# Interface edits in a nanobody against a secreted protein

Target, a secreted protein or possibly one domain of it: MPFRRLLTTALASTALALTSVGAVTVTATPAAAAPCGFYETSSDAYYNHCTSDGSRVVIHVRVALAPDYERCVGPGVTWLGSDEKIQGAHYVGRTC

Starting binder, a 115-residue nanobody: EVQLVESGGGLVQAGESLRLSCAASGSLKGVIMIGWYRQPPGKQREGVAAILKRGRLLYAESVKGRFAISKANAKNTVYLQMNSLRPEDTAVYYCKVLIGRTDYWGQGTQVTVSS

The predicted pose of the binder on its target:
């Protein structure tokens, strides 16, 4: 499966019960937002199209040892491939 | 600006070894990838080997175990050691450096492997 869904649902549960019995409040840390533009993890490469207008944009995708290509991506995070195959991506200046 | 000059090509017999060099002028600071590509007669250029960011090595399946890419930082030079050469390795070999969004290519060196 080439698509990896990182469904990290961080639910911040805050219990403010202050009793004489020691209540432990566990606060989940919100997942950090993906940076805008090209980013990668230890295994995968992504493009996060940060937009407020719903635009679709053409990106140029850099591929190791194989031809580069362009693709149209919509708002949000798009998986591009493995971090070894994908060496970068950038907006080319036009919508699609 | 980076200029790349390949050398070390030539005519060899099958089974022999050859070492290609790619001398870079200018800084390789910020390099994303350094690679060797080849263009066989009548075919499109294909990737051979690369040094990726953080130093990870990548090879085409056809050359794994026979070719080795390396870099000598003090000499600003990238090498391709080619062992157990076969006639199908005959090609013009190019080095490429990716910095930012820009590819820098050498002019190529011919490798011919006769049977």
């Amino acid at each position: 499966m080439p698509f990896r869904r990182l469904l990290t649902t961080a639910l911040a549960s805050t219990a403010l019960a202050l009793t004489s019995v020691g209540a432990v409040t566990v606060t989940a840390t919100p997942a950090a937002a993906a940076p805008c533009g090209f980013y990668e993890t230890s295994s995968d490469a992504y493009y996060n199209h940060c937009t407020s207008d719903g635009s679709r944009v053409v990106i140029h995708v850099r591929v190791a040892l194989a031809p580069d290509y362009e693709r149209c991506v919509g708002p949000g995070v798009t998986w591009l491939g493995s971090d070894e195959k994908i060496q970068g991506a950038h907006y080319v200046g036009r919508t699609c | 600006e980076v200029q790349l000059v390949e050398s070390g090509g030539g005519l060899v017999q099958a089974g022999e070894s050859l070492r290609l060099s790619c001398a870079a002028s200018g800084s390789l600071k910020g390099v994303i990838m350094i690679g060797w590509y080849r263009q066989p007669p009548g075919k499109q250029r294909e990737g051979v080997a690369a040094i990726l960011k953080r130093g990870r090595l990548l090879y085409a399946e056809s050359v794994k175990g026979r070719f080795a890419i390396s870099k000598a930082n003090a000499k600003n030079t990238v090498y391709l050691q080619m062992n157990s050469l076969r006639p199908e390795d005959t090609a013009v070999y190019y080095c490429k450096v990716l910095i930012g969004r820009t590819d820098y290519w050498g002019q190529g060196t011919q490798v011919t492997v006769s049977s």

The target site comprises strand residues F38, E40, R62, Q87 and H90 and loop residues T41, S42, A64, L65, D83, E84 and I86. The binder meets its acidic patch mainly through CDR2, and target R62 and H90 through CDR3. Numbering is sequential along each chain rather than by an antibody scheme.

All structures and binding effects here come from computer prediction, not measurement. Each round edits the binder, starting from the best design so far, called the parent.

## Round 1: L58V

In the presence of L58V, predicted binding appears unaffected. In CDR2, valine lies against target L65 as leucine does, while binder L52 gains contact with target Q87. A shorter hydrophobic side chain seems sufficient for the L65 contact. The parent stays.

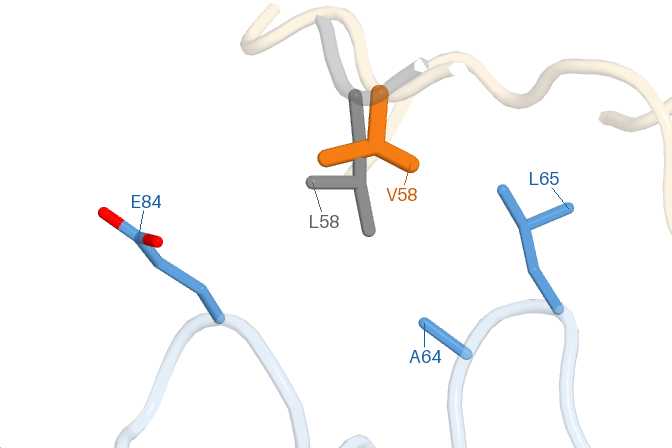
L58V beside target A64, L65 and E84, with the old side chain gray, the new one orange and target residues blue. Throughout, dashed lines are the polar contacts of just the one model drawn; the discussion ignores those that don't recur across predictions.

## Round 2: K53R+R101I

The predicted affinity of K53R+R101I is improved. In CDR2, R53 keeps lysine's salt bridge to target E40 and adds a hydrogen bond to the backbone of target Q87, plausibly through its broader guanidinium group. In CDR3, I101 preserves both the backbone hydrogen bond to target R62 and the contact with target H90, while removing a positive charge near R62. Either edit could be responsible, and both enter the parent.

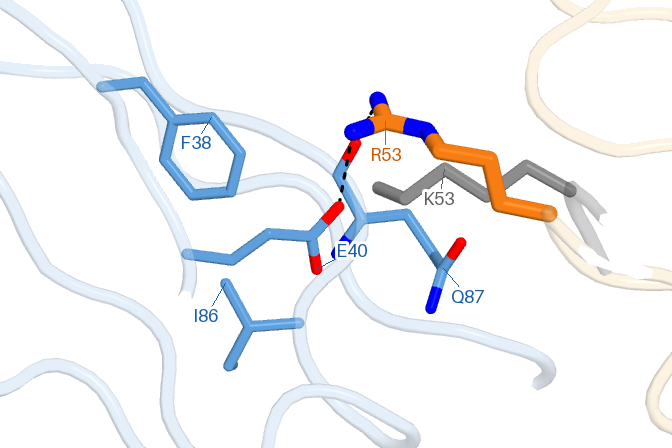
K53R with target F38, E40, I86 and Q87.

## Round 3: L52G

L52G yields a binder expected to grip the target about as firmly as the parent. Leucine rests against target E84 and Q87, whereas glycine only grazes Q87. Its CDR2 neighbours may compensate: R53 engages target Q87 further, and R56 reaches the backbone of target S42, though it loses its salt bridge to target E84. The edit is not retained.

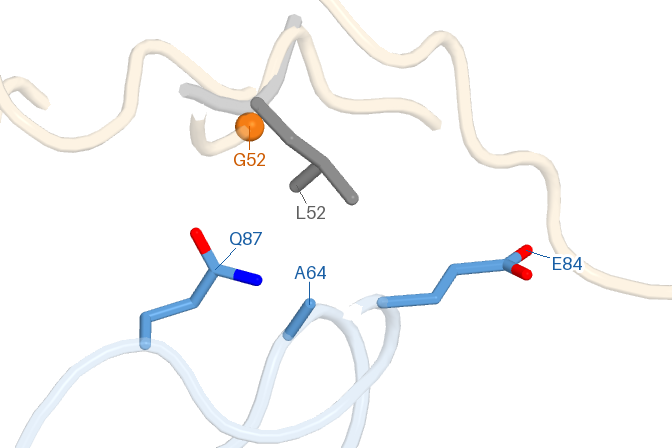
L52G with target A64, E84 and Q87.

## Round 4: L58T+L98Y

For the L58T+L98Y variant, modelled binding strength holds steady. T58 still meets target L65, although binder A50 no longer does. In CDR3, the larger Y98 extends leucine's contact with target R62 to Q87 and G88. The wider footprint brings no net gain in this pair, and the parent stays.

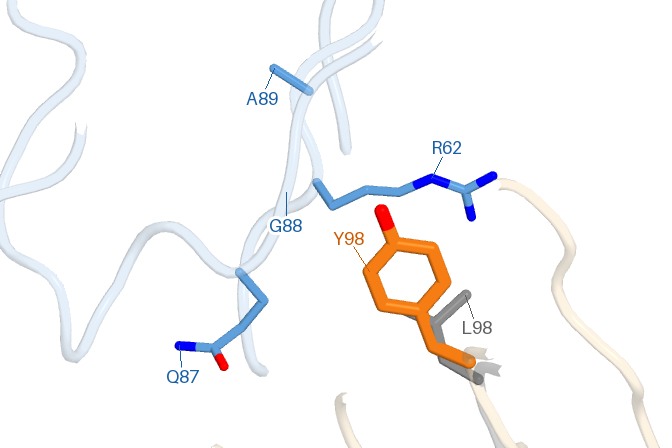
L98Y with target R62, Q87, G88 and A89.

## Round 5: R53S+Y59W

R53S+Y59W is predicted to make the binder stick much less tightly. Short, neutral serine loses the salt bridge to target E40 and the hydrogen bond to the target Q87 backbone. At position 59, also in CDR2, tyrosine and tryptophan both merely brush target L65. Loss of the arginine is therefore the likelier cause, though it is not isolated. Both edits are dropped.

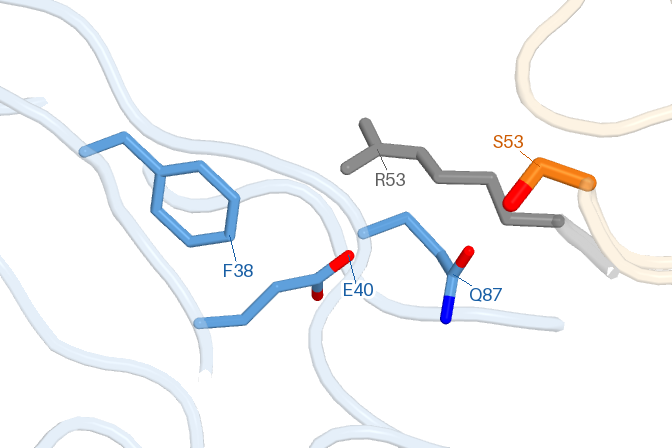
R53S with target F38, E40 and Q87.

## Round 6: L58K

With L58K introduced, binding is expected to improve. Lysine keeps the contact with target L65, adds target A64 and forms a salt bridge with target E84. Binder R56 meanwhile switches from target E84 to D83. Lysine appears to suit this spot because its aliphatic stem covers hydrophobic surface while its amine reaches an acid. L58K enters the parent.

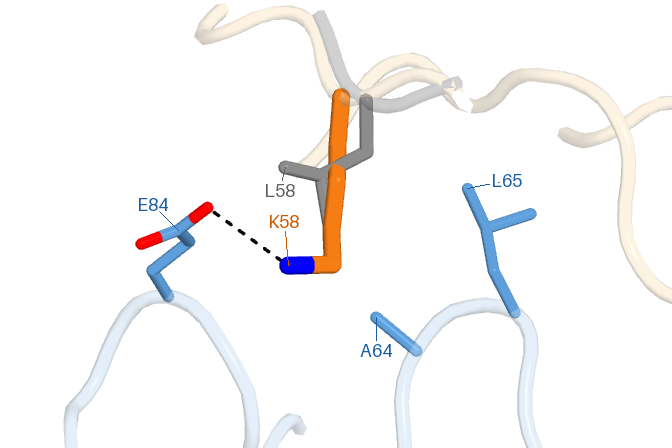
L58K with target A64, L65 and E84.

## Round 7: L52R+K58R

In the presence of L52R+K58R, predicted binding appears greatly diminished. R52 adds a salt bridge to target D83 and hydrogen bonds to target Q87 and the D83 and E84 backbone. However, R58 keeps only target L65, giving up A64 and the E84 salt bridge, and binder M33 also loses target A64. Crowding of arginines in CDR2 may outweigh the new bonds. The parent stays.

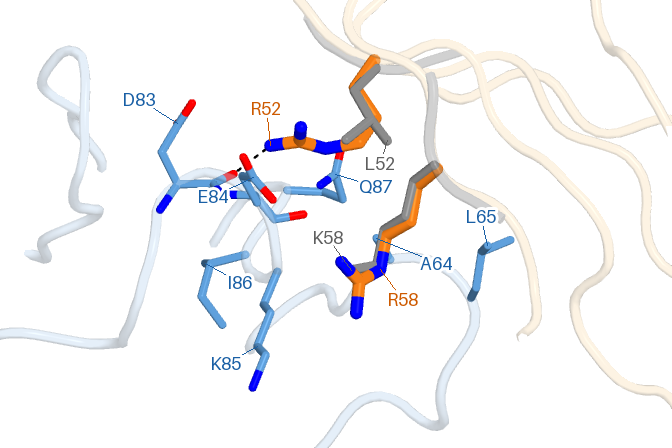
L52R+K58R with target A64, L65, D83, E84, I86 and Q87.

## Round 8: A50Y+I101M

The predicted affinity of A50Y+I101M is severely compromised. In the parent, A50 of CDR2 sits against target L65, and I101 meets target R62 and H90. The variant cannot be placed reliably on the target, so contacts do not explain the result. Tyrosine may be too bulky for the space alanine occupies, but methionine cannot be excluded as a cause. Neither edit is kept.

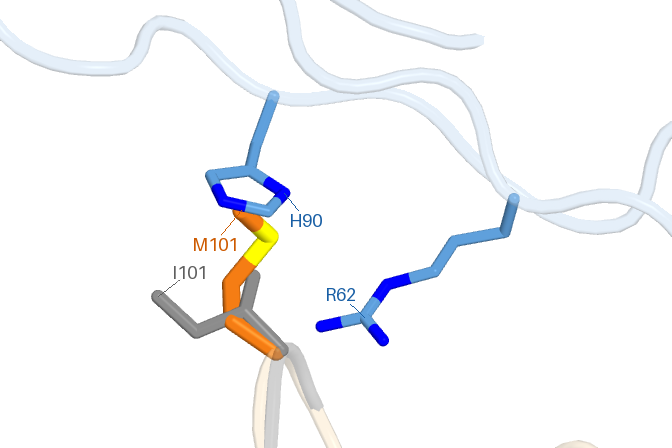
I101M near target R62 and H90, with the variant overlaid on the parent's pose.

## Round 9: I101T+D103P

I101T+D103P yields a binder computed to grip far less firmly than the parent. T101 preserves the contacts with target R62 and H90, but P103 forfeits the CDR3 salt bridge to target R62. Elsewhere, binder I32, M33 and K58 lose their links to target Q87, A64 and E84, respectively, although R53 gains contacts. Proline probably contributes by removing the charge and constraining the loop. The parent stays.

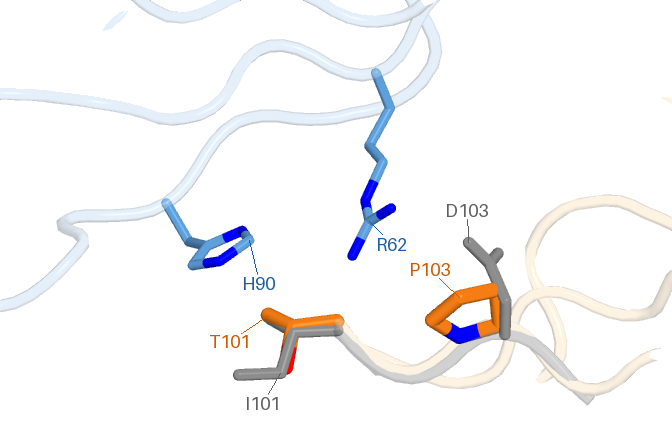
I101T+D103P with target R62 and H90.

## Round 10: L52F+R54A

For the L52F+R54A variant, predicted binding strength falls sharply. In the parent's CDR2, L52 lies against target E84 and Q87, and R54 pairs with target D83. No dependable binding arrangement emerges for the variant, leaving the cause open. Alanine cannot form that salt bridge, and phenylalanine may crowd the site. Both edits are dropped.

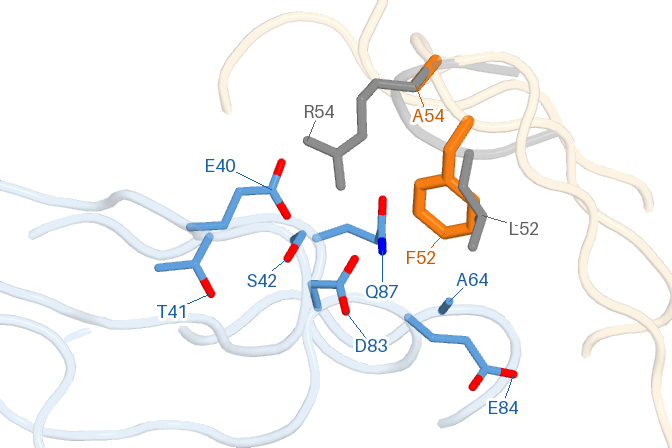
L52F+R54A near target E40, S42, D83, E84 and Q87, with the variant overlaid on the parent's pose.

## Round 11: R53F

R53F is expected to make the binder stick less tightly. Phenylalanine only skims target E40 and Q87, lacking arginine's charge and side-chain hydrogen-bond donors. Binder R56 regains a salt bridge to target E84, apparently too little to compensate. This single edit suggests that position 53 needs more than bulk. The parent stays.

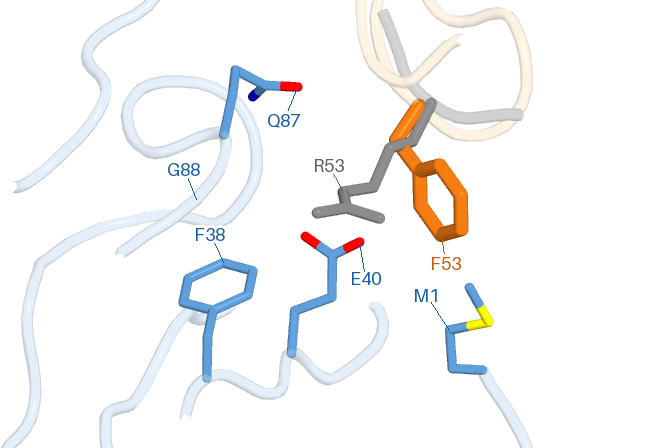
R53F with target F38, E40, Q87 and G88.

## Round 12: M33N+G55D

With M33N+G55D introduced, binding is predicted to improve. In CDR1, position 33 trades a hydrophobic contact with target A64 for a hydrogen bond to target Q87, and binder L52 takes up A64. R53 gains a salt bridge to target D83 and a hydrogen bond to the target I86 backbone. Neither glycine nor aspartate at 55 holds a stable target contact, but D55 could help shape the arginine-rich CDR2. The contributions cannot be separated, and both edits enter the parent.

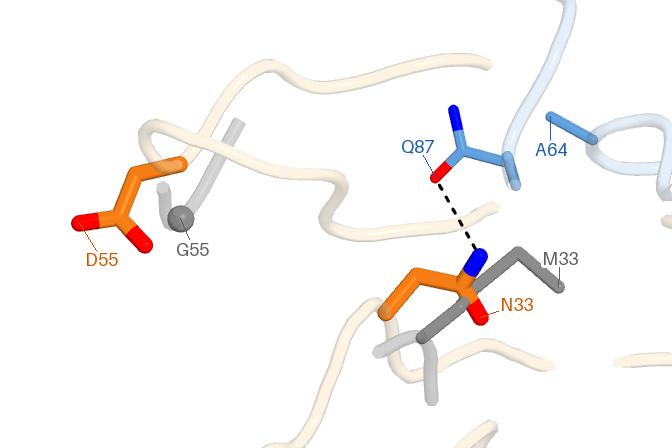
M33N+G55D with target A64 and Q87.

## Round 13: R53F

In the presence of R53F on this new parent, predicted binding appears greatly diminished. Here R53 pairs with target D83, lies along E40 and Q87, and hydrogen-bonds to the D83, I86 and Q87 backbone. Phenylalanine retains only contact with E40, and binder N33 loses its bond to target Q87. The penalty exceeds that of round 11, probably because arginine now supports a larger network. The edit is dropped.

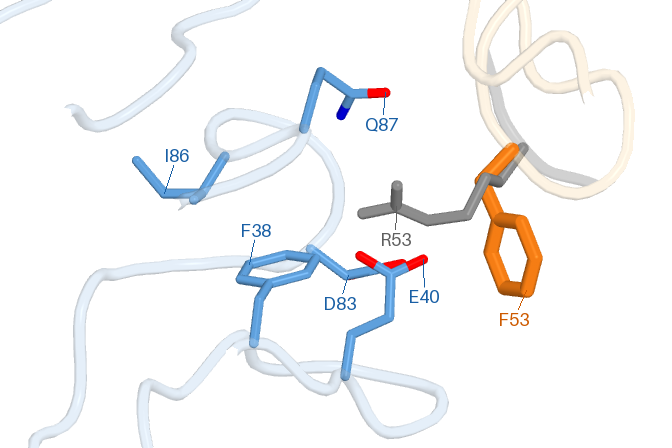
R53F with target F38, E40, D83, I86 and Q87.

## Round 14: A50L+R54I

The predicted affinity of A50L+R54I is compromised. L50 reaches target A64 as well as L65, but binder framework residue Y37 loses L65 and binder L52 loses A64, suggesting that leucine displaces its neighbours. I54 gives up the salt bridge to target D83, and R53 loses the target I86 backbone. Either edit could account for the decline. The parent stays.

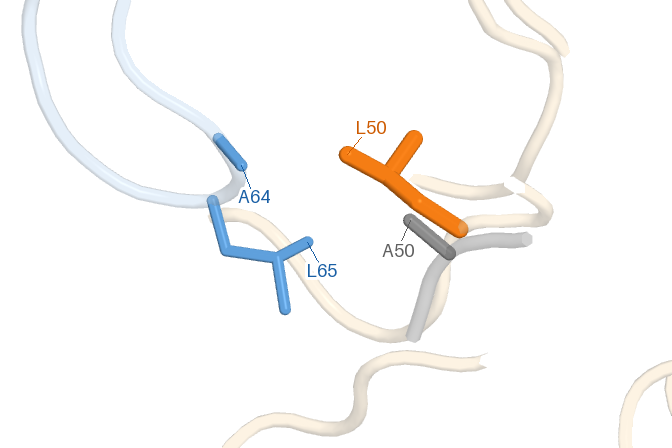
A50L with target A64 and L65.

## Round 15: L52T+R54Y

L52T+R54Y yields a binder modelled to grip less firmly than the parent. T52 touches target Q87 in place of A64 and E84, while binder K58 settles against E84. Y54 exchanges the salt bridge to target D83 for a hydrogen bond to target E40 and contact with S42. Since L52G is tolerated in an earlier parent, the lost charge at 54 is the likelier cause. Neither edit is kept.

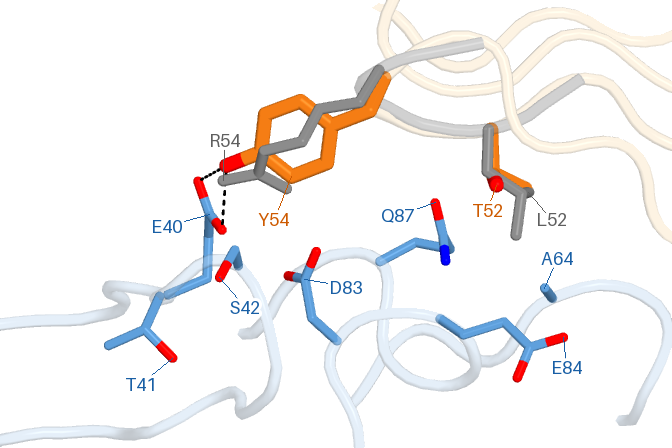
L52T+R54Y with target E40, S42, A64, D83, E84 and Q87.

## Round 16: N33F+K58L

For the N33F+K58L variant, computed binding strength drops steeply. F33 lies against target A64 and Q87 but loses the hydrogen bond. L58 touches target L65 and E84 without a salt bridge, and R56 pairs with E84 instead. Binder L52 loses target A64, and R53 its salt bridge to target D83. Hydrophobic contact seems a poor substitute for these polar links, consistent with round 6. The parent stays.

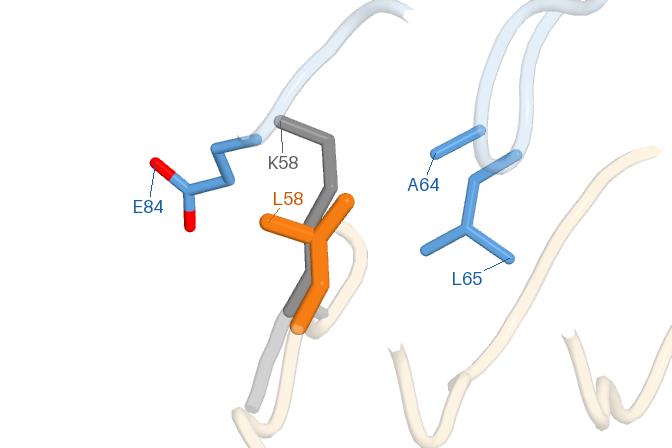
K58L with target A64, L65 and E84.

## Final design

The best design, from round 12, carries M33N+K53R+G55D+L58K+R101I. It is predicted to bind far better than the starting binder, with a confidently modelled interface.

Final sequence: EVQLVESGGGLVQAGESLRLSCAASGSLKGVINIGWYRQPPGKQREGVAAILRRDRLKYAESVKGRFAISKANAKNTVYLQMNSLRPEDTAVYYCKVLIGITDYWGQGTQVTVSS

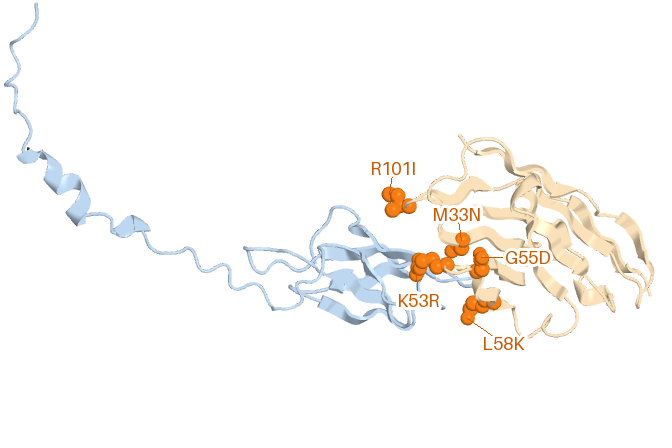
The final complex, with the target pale blue, the binder pale orange and side chains that differ from the start as orange spheres.

## What the target favors

The predictions favor a positively charged CDR2 facing target E40, D83 and E84. Single edits give the clearest support to arginine at binder position 53, which also bonds to the target backbone, and lysine at 58, which spans target A64, L65 and E84. Binder R54 and R56 pair with target D83, and every variant lacking R54 fares worse, though always alongside another edit.

Paired edits also support N33 facing target Q87, together with D55, a small residue at 50 beside target L65, and an acid at 103 opposite target R62. Binder Y37, L52, L98 and I101 supply the surrounding nonpolar contact, with some latitude for a smaller side chain at 52 or a larger one at 98.

The predictions disfavor replacing the interface's salt-bridging residues with neutral ones and, less certainly, adding bulk at 50 or 52. Extra charge or extra contacts are no guarantee, since several variants gain new interactions while disrupting those of their neighbours.